Target, a VOC family protein from Streptosporangiaceae: MTLGITHLVHANVVCADFDRSFDFYTRVLGARLIGRVFEFDAAADFQAILDVTGSVRCKAALLTWSDDDAATYLDLLCFADERGEPVPRTAKQPGLARLGLRVRDMTATLARIREHDVPVVAGPVTLTPMPGRHRHVLTIRDPDGTMLNLMEFPELGSGRG
Starting binder, a 68-residue minibinder: MTKFQELDAKVERLVGQMTEELADELLEEHADIYDEHPEQHDSNAFMLFHRILELKRDAKEARIARGE

Here is the predicted structure of the unmutated complex.
């Protein structure tokens, strides 16, 4: 018998300032909130599964770029009473490095990135792994330094519904 | 027993007949309880929301499988 893993439910991104990161992901990156913003005190079992101790006040949002609430989503979490210092990771540091997000149009993406002064790590760069198969990639950081790859696949079109 | 524990018990009774529409109704009920009972905002309320989302996914996959 295997572990029985069926799918990736979400990725969790911890942020130091909930309102700042929520605004970034929703207003700047266009994520949709699933349900509502949650604010709660973590019970002991919630603390235990995260391997944390002490008083734990949380603020959370489930964020998606899909019209399907059940697709893999981003779980944005803030520990409101215990702020950690962000440690921006580089691409070679072992561990979870970055999240990949598909965009419809890199030109429009760049305009919005510039409008909001979003930190750019690299790009845009056009990658051509095979003839007729290319992608435009931009790497940015969220407000706490989490790396995000924004990727356009021009051969697949920008207007698919 | 909290209102979220009561909702959780209701969700458990409905697992066998879950549909995407029923899951959406339960998510609305969750939202109503959340608004009416701020004293019960805890991680269990948050985790129940996740559970209903997973049941909605399972219902969607079951519908697609029947439509094949």
């Amino acid at each position: 018998m295997t572990l029985g893993i069926t799918h990736l439910v979400h990725a969790n991104v911890v942020c130091a300032d909930f309102d700042r990161s929520f605004d970034f992901y929703t207003r700047v990156l266009g994520a949709r909130l699933i349900g509502r913003v949650f604010e709660f005190d973590a019970a002991a079992d919630f603390q235990a599964i995260l391997d944390v101790t002490g008083s734990v006040r949380c603020k959370a949002a489930l964020l998606t770029w899909s019209d399907d609430d059940a697709a893999t989503y981003l779980d944005l979490l803030c520990f409101a009473d215990e702020r950690g210092e962000p440690v921006p990771r580089t691409a070679k540091q072992p561990g979870l490095a970055r999240l990949g997000l598909r965009v419809r149009d890199m030109t429009a993406t760049l305009a919005r990135i510039r409008e909001h002064d979003v930190p750019v790590v690299a790009g845009p760069v056009t990658l051509t792994p095979m003839p007729g198969r290319h992608r435009h990639v931009l790497t940015i950081r969220d407000p706490d330094g989490t790396m995000l790859n924004l990727m356009e696949f021009p051969e697949l079109g920008s207007g698919r519904g | 027993m909290t209102k979220f524990q009561e909702l959780d018990a209701k969700v458990e009774r409905l697992v066998g007949q879950m549909t995407e529409e029923l899951a959406d109704e339960l998510l609305e009920e969750h939202a109503d309880i959340y608004d009416e009972h701020p004293e019960q905002h805890d991680s269990n309320a948050f985790m129940l929301f996740h559970r209903i989302l997973e049941l909605k996914r399972d219902a969607k996959e079951a519908r697609i499988a029947r439509g094949e």

Nothing here was measured in the laboratory; the structures and the effects on binding are all computational predictions.

The first round tried R57V, on the binder's helix 3. R57 hydrogen-bonded to the target's H7 and packed against H7 and A70. In the model, R57V rendered the binder less sticky toward the target. The new valine still rested on the target's A70, but every contact with H7 was gone. The likely reason is that valine, short and nonpolar, cannot replace arginine's hydrogen bond. The starting design stayed the current lead.

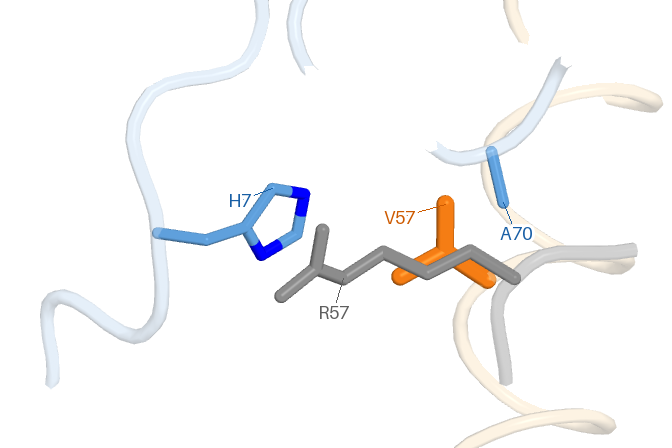
Close-up of R57V, with the old side chain in gray, the new one in orange and the target's H7 and A70 in blue. In every panel, a dashed line is a polar contact in that particular model; some don't hold up in repeat predictions, and the text doesn't count them.

The next round paired two substitutions on helix 3, S43G/K56R. S43, the helix's first residue, packed on the target's F40 and F46, paired backbone to backbone with D41, and used its side chain to hydrogen-bond to the backbone of A43. K56 formed a salt bridge with the target's D69. Once S43G/K56R was introduced, the predicted interaction between binder and target weakened. G43 made only slight contact with the target's F40 and D41, and R56 only grazed D68. Glycine has no side chain to hydrogen-bond with, which probably contributed, but the pair was not separated and the blame cannot be divided. The lead did not change.

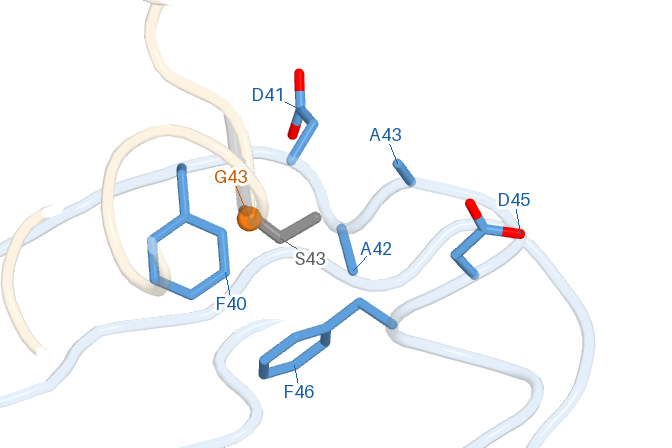
Close-up of S43G with the target's F40, D41, A42, A43, D45 and F46.

D42E came next, in the binder's loop between helices 2 and 3. D42 had only light contact with the target's F40 and D41. Compared with the current lead, D42E in the binder produced tighter predicted binding. Yet E42 touched the same two target residues just as lightly. Both side chains are acidic and differ by a little length, and the contacts do not explain the gain. The design carrying E42 became the current lead.

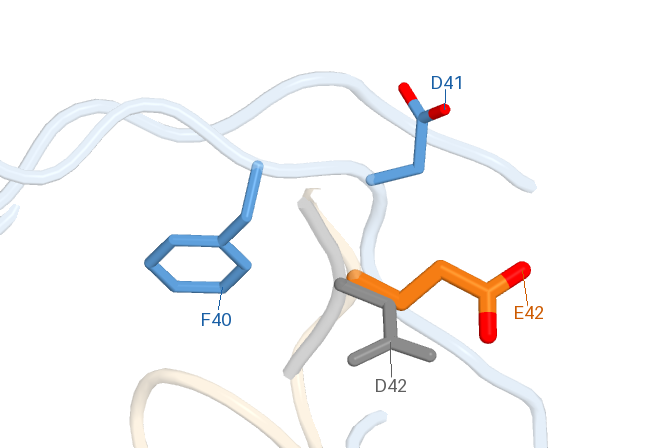
Close-up of D42E beside the target's F40 and D41.

The following round combined Y34F on helix 2 with R57E on helix 3. Y34 packed on the target's R36 and F38, and its side chain hydrogen-bonded to the backbone of E39. R57 reached H7 and A70, as before. When Y34F/R57E was assessed, the binder was predicted to fall far behind the current lead. The model could not place this variant reliably, so its new contacts cannot be read. Y34F removes a hydroxyl and R57E reverses a charge; either might have done the harm, and this round cannot say which. The lead was kept.

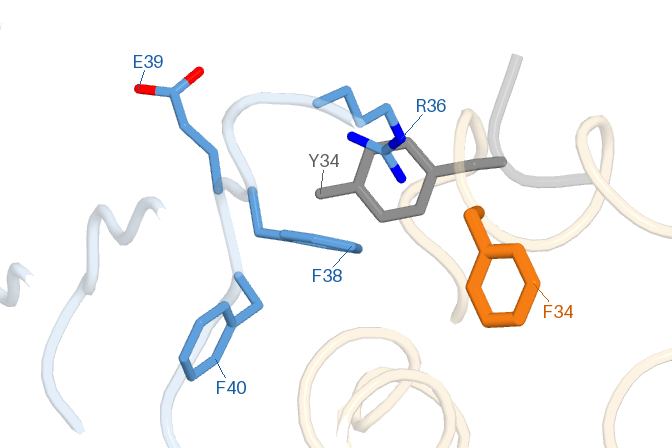
Close-up of Y34F with the target's R36, F38, E39 and F40.

Position 34 was changed again in Y34V/E42F. Y34 had the contacts just described, and E42 lightly touched the target's F40 and D41. In the model, Y34V/E42F rendered the binder less sticky toward the target. V34 kept its packing on the target's R36 but lost F38 and the hydrogen bond to E39. F42 touched no more than E42 had. The smaller, nonpolar valine probably left contacts unfilled, though two substitutions were in play. The lead stayed as it was.

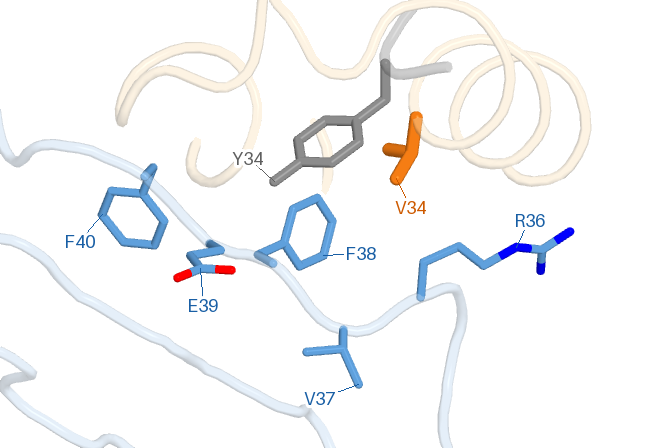
Close-up of Y34V with the target's R36, V37, F38, E39 and F40.

H41F was tried next, in the loop just before helix 3. H41 packed on the target's F40 and paired backbone to backbone with D41. Once H41F was introduced, the predicted interaction persisted essentially unaltered. F41 packed on both F38 and F40 of the target, while the backbone pairings that H41 and S43 had made with D41 disappeared. A plausible reading is that added aromatic packing offset the lost hydrogen bonds. With no clear gain, H41F was not carried forward.

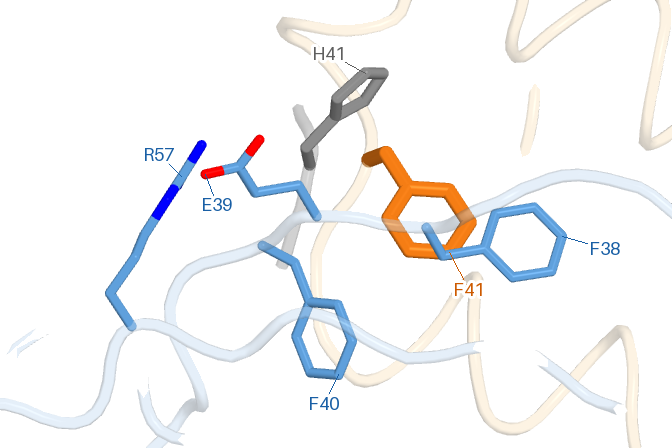
Close-up of H41F with the target's F38, E39 and F40, and R57 as drawn.

The next round tested Y34V alone, keeping E42. Y34 still packed on the target's R36 and F38 and hydrogen-bonded to the backbone of E39. Compared with the current lead, Y34V in the binder produced looser predicted binding. V34 again held on to R36 only, and the backbone pairings with D41 were lost nearby. So Y34V is enough by itself to set the design back, probably because valine offers neither the ring nor the hydroxyl of tyrosine. The lead was unchanged.

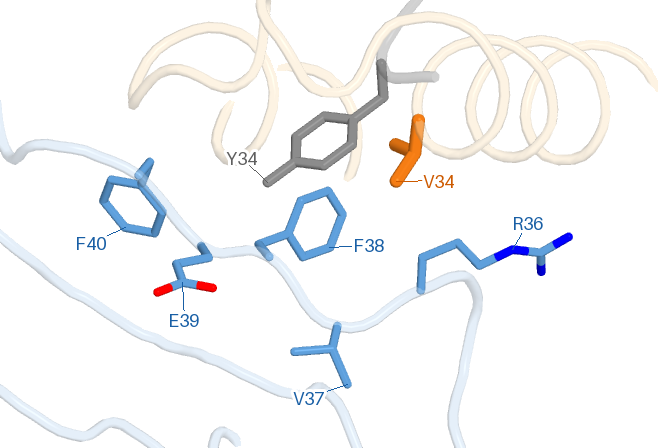
Close-up of Y34V as a single substitution, with the target's R36, V37, F38, E39 and F40.

F46Y/K60E put two substitutions on helix 3. The binder's F46 packed on the target's F38, F40, F46, A60 and L62, at the centre of a greasy patch. K60 formed a salt bridge with the target's D68. When F46Y/K60E was assessed, the binder was predicted to underperform the current lead by a wide margin. No dependable placement was obtained, so there are no new contacts to interpret. K60E would set an acid near the acidic D68, a likely source of repulsion, but this round alone cannot separate the two substitutions. The lead remained in place.

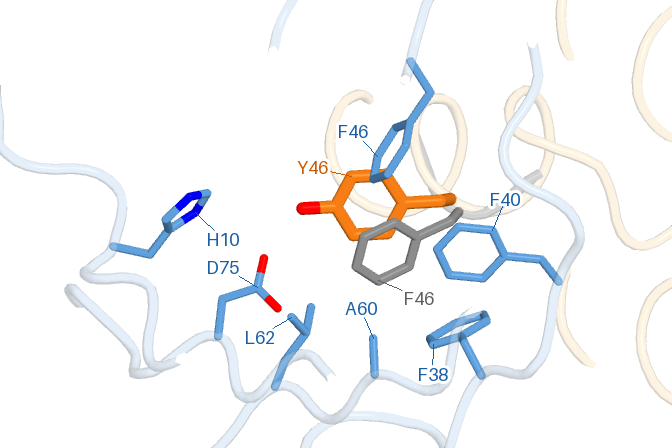
Close-up of F46Y laid onto the earlier design's pose, with the target's H10, F38, F40, F46, A60, L62 and D75.

H50K followed, also on helix 3. H50 packed on the target's L62 and Y73 and hydrogen-bonded to Y73. In the model, H50K rendered the binder stickier toward the target. K50 kept the packing on L62 and Y73, gave up the hydrogen bond, and gained a salt bridge with D75. The likely benefit is the pairing of a positive lysine with a negative aspartate. The design with E42 and K50 became the current lead.

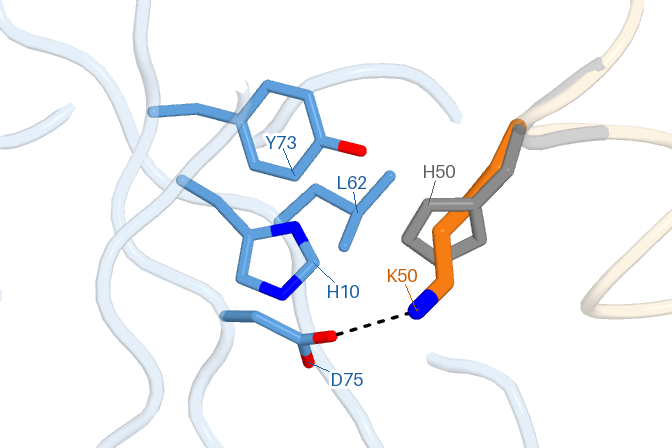
Close-up of H50K with the target's H10, L62, Y73 and D75.

Attention returned to helix 2 with Y34E. Y34 packed on the target's R36 and F38 and bonded to the backbone of E39. Once Y34E was introduced, the predicted interaction weakened greatly. E34 made only slight contact with R36 and F38, and the backbone pairings of H41 and S43 with D41 went too. Although an acid might be expected to attract R36, no salt bridge appeared; a charged side chain is probably a poor substitute for an aromatic one against F38. The lead stood.

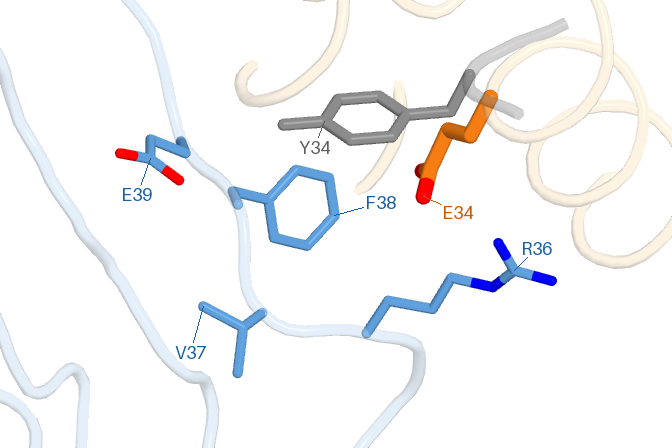
Close-up of Y34E with the target's R36, V37, F38 and E39.

F46R then placed a positive charge in the greasy patch. The binder's F46 packed on the target's F38, F40, F46, A60 and L62. Compared with the current lead, F46R in the binder produced looser predicted binding. R46 still packed on F38, F40 and A60 and made a salt bridge with D75, but contacts with the target's F46 and L62 were lost, along with several hydrogen bonds from H41 and S43. The new salt bridge probably did not repay the cost of putting a charge among nonpolar side chains. F46R was dropped.

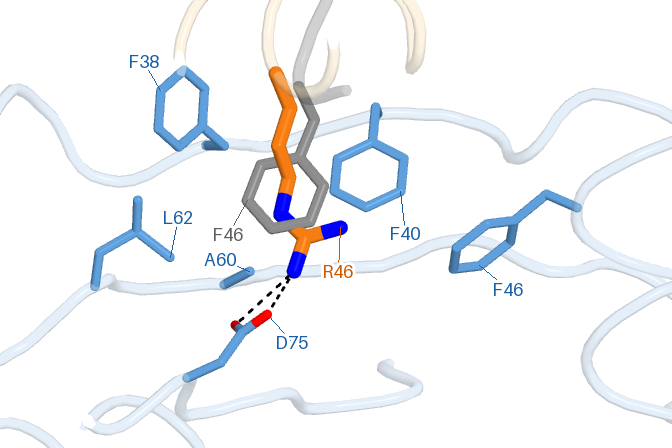
Close-up of F46R with the target's F38, F40, F46, A60, L62 and D75.

F46Y was next tried by itself. The residue being replaced had the same five target contacts as in the previous round. When F46Y was assessed, the binder was predicted to perform about like the current lead. Y46 stayed packed on the target's F38, F40, A60 and L62, lost F46, and gained a hydrogen bond to D75. Keeping the aromatic ring probably preserved most of the packing. This also points to K60E as the likelier culprit in the earlier pair, though that pair was tested before K50 was present. The lead did not move.

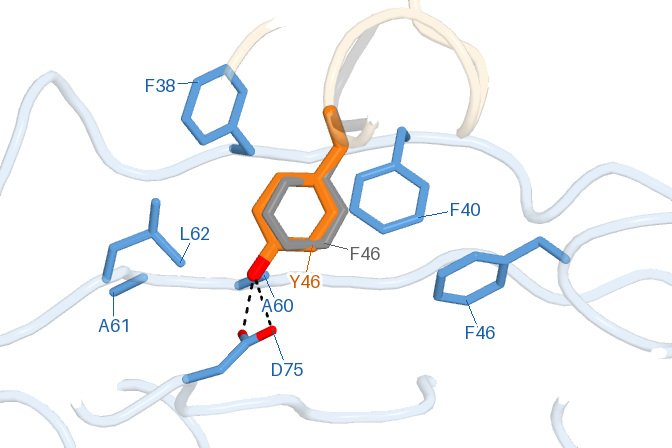
Close-up of F46Y with the target's F38, F40, F46, A60, A61, L62 and D75.

Y34F was also given a round alone. Y34 packed on the target's R36 and F38, and its hydroxyl side chain bonded to the backbone of E39. In the model, Y34F rendered the binder far less sticky toward the target. F34 kept its packing on F38 but lost R36 and the bond to E39; H30's packing on F38 and R57's hydrogen bond to H7 vanished as well. The missing hydroxyl is the likely starting point, but the contacts do not explain why phenylalanine fared worse here than valine did. The lead was retained.

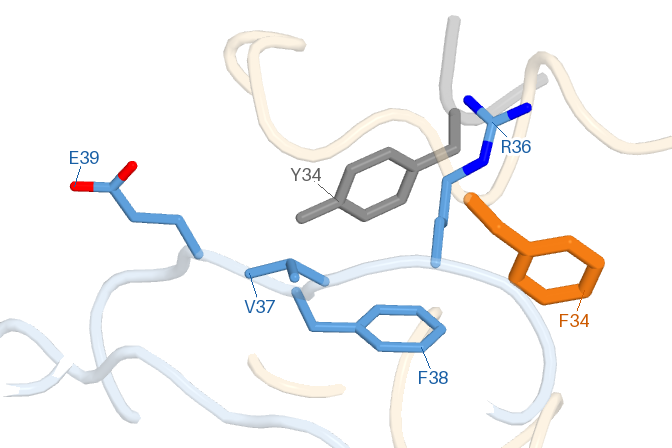
Close-up of Y34F as a single substitution, with the target's R36, V37, F38 and E39.

E54Q, on helix 3, removed a negative charge while nearly keeping the side chain's shape. E54 hydrogen-bonded to the target's H7 and packed on V9. Once E54Q was introduced, the predicted interaction carried on much as before. Q54 made the same two contacts, and the only loss listed nearby was K60's packing on D68. The hydrogen bond apparently does not depend on a full charge at position 54. The substitution was not adopted.

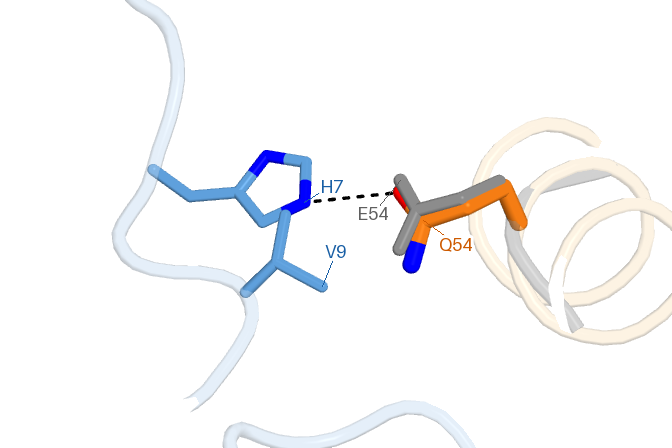
Close-up of E54Q with the target's H7 and V9.

The next pair, H41Y/F46Y, put tyrosine at both positions. H41 packed on the target's F40 and paired with D41 through the backbone; the binder's F46 sat among F38, F40, F46, A60 and L62 of the target. Compared with the current lead, H41Y/F46Y in the binder produced roughly equivalent predicted binding. Y41 packed on F38 and F40, and Y46 again hydrogen-bonded to D75, while some hydrogen bonds from S43 and R57 were lost. Both positions probably tolerate tyrosine because it keeps an aromatic ring. The lead stayed put.

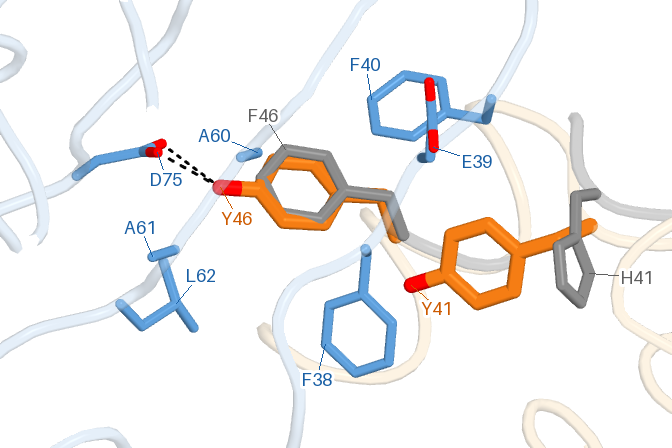
Close-up of H41Y/F46Y with the target's F38, E39, F40, A60, A61, L62 and D75.

H41N tested a small polar side chain in the same loop. H41 had its packing on the target's F40 and its backbone pairing with D41. When H41N was assessed, the binder was predicted to underperform the current lead. N41 brushed E39, F40 and D41 without settling on any of them, and R57 lost its hydrogen bond to the backbone of A70. Asparagine has no ring to lay against F40, the probable reason for the setback. The lead held.

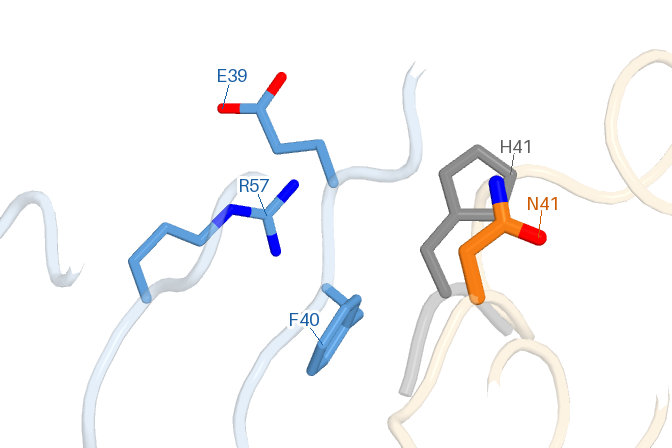
Close-up of H41N with the target's E39 and F40, and R57 as drawn.

F46L kept position 46 nonpolar but removed the ring. The binder's F46 still had its five contacts: the target's F38, F40, F46, A60 and L62. In the model, F46L rendered the binder less sticky toward the target. L46 packed on F38 and F40 only. Leucine is smaller than phenylalanine and probably filled less of the patch. The lead was not replaced.

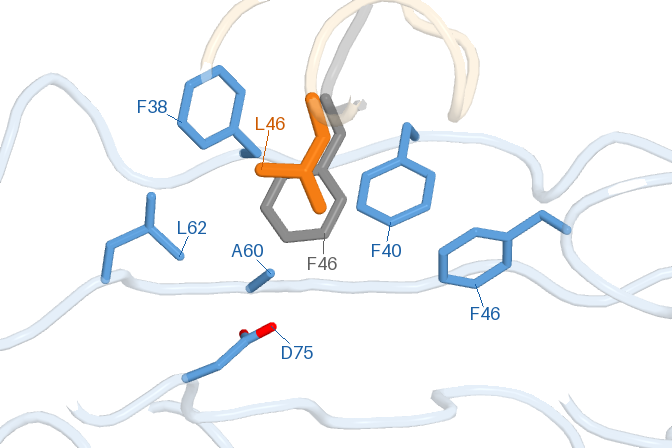
Close-up of F46L with the target's F38, F40, F46, A60, L62 and D75.

A31Y moved to helix 2, one turn before Y34. A31's only listed contact was a hydrogen bond from its backbone to the target's R36. Once A31Y was introduced, the predicted interaction weakened. Y31 packed on G35, but the bond to R36 was gone. Tyrosine may simply be too bulky here, though the contacts do not prove it. The current lead kept A31.

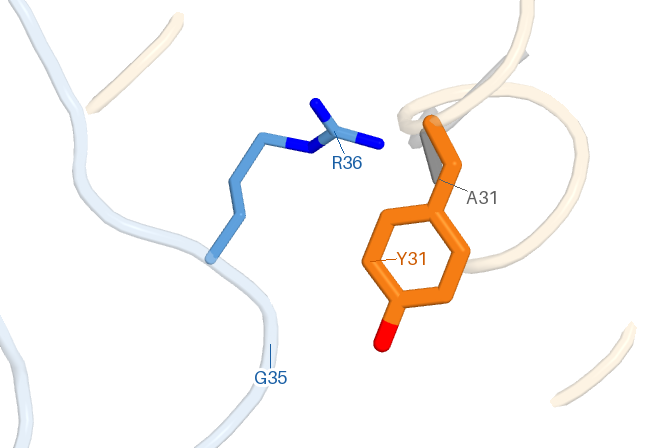
Close-up of A31Y with the target's G35 and R36.

A31L/H41F changed helix 2 and the loop together. A31 offered its backbone hydrogen bond to R36, and H41 its packing on F40 and backbone pairing with D41. Compared with the current lead, A31L/H41F in the binder produced tighter predicted binding. L31 packed on the target's G35, R36 and F38, and F41 on F38 and F40, despite the loss of backbone pairings with D41. More nonpolar surface against F38 is the likely benefit. H41F alone had been neutral before K50 was present, which hints that A31L matters, but A31L was never tested alone. The pair was carried forward.

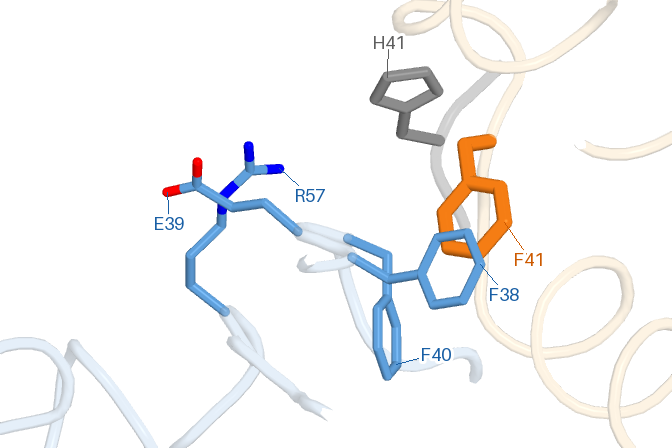
Close-up of H41F with the target's F38, E39 and F40, and R57 as drawn.

That design, with A31L, H41F, D42E and H50K, finished as the overall best, and was predicted to bind far better than the starting one.

Final binder: MTKFQELDAKVERLVGQMTEELADELLEEHLDIYDEHPEQFESNAFMLFKRILELKRDAKEARIARGE

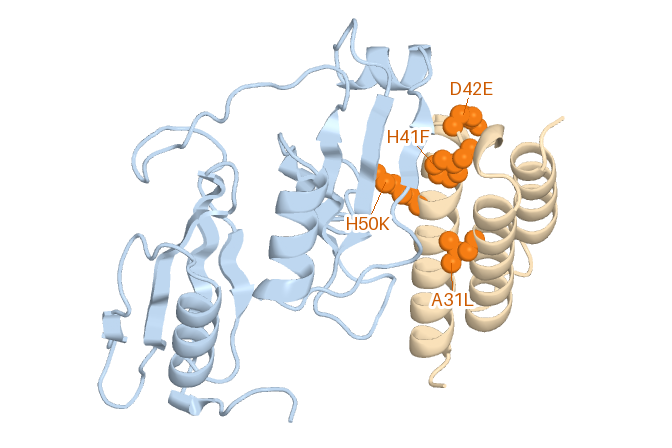
The whole final complex, with the target in pale blue, the binder in pale orange and the side chains that differ from the start as orange spheres.

What the predictions favor for this target is a nonpolar, aromatic-rich core ringed by well-matched charges. The core faces the target's F38, F40, A60 and L62. Position 46 of the binder needs an aromatic side chain there: phenylalanine and tyrosine were predicted to be about equal, while leucine and arginine were worse. Position 41 also suits an aromatic residue. Histidine, phenylalanine and tyrosine all served, tyrosine being tested only alongside F46Y, whereas asparagine was predicted to be worse.

Position 34 is the most demanding. Tyrosine both packs on the target's R36 and F38 and bonds to the backbone of E39. Valine, phenylalanine and glutamate were all predicted to be worse, the last two by a large margin, so neither a ring alone nor a charge alone is enough.

At position 31, leucine is favored, with the caveat that it was judged only together with H41F; tyrosine there is best avoided. Glutamate is favored over aspartate at position 42, for reasons the contacts do not show.

Around the rim, charge should complement the target. Lysine at position 50 faces D75, and lysine at position 60 faces D68; an acid at 60 looks risky, although it was tried only alongside F46Y. Arginine at position 57 is worth keeping for its reach to H7, since valine was predicted to be worse. Position 54 needs a hydrogen-bonding side chain, and glutamate or glutamine will do. S43 and K56 are best left alone, though they were only changed together. H30, D35, F49 and L53 also touch the target in the final model, but none was varied, so their importance remains untested.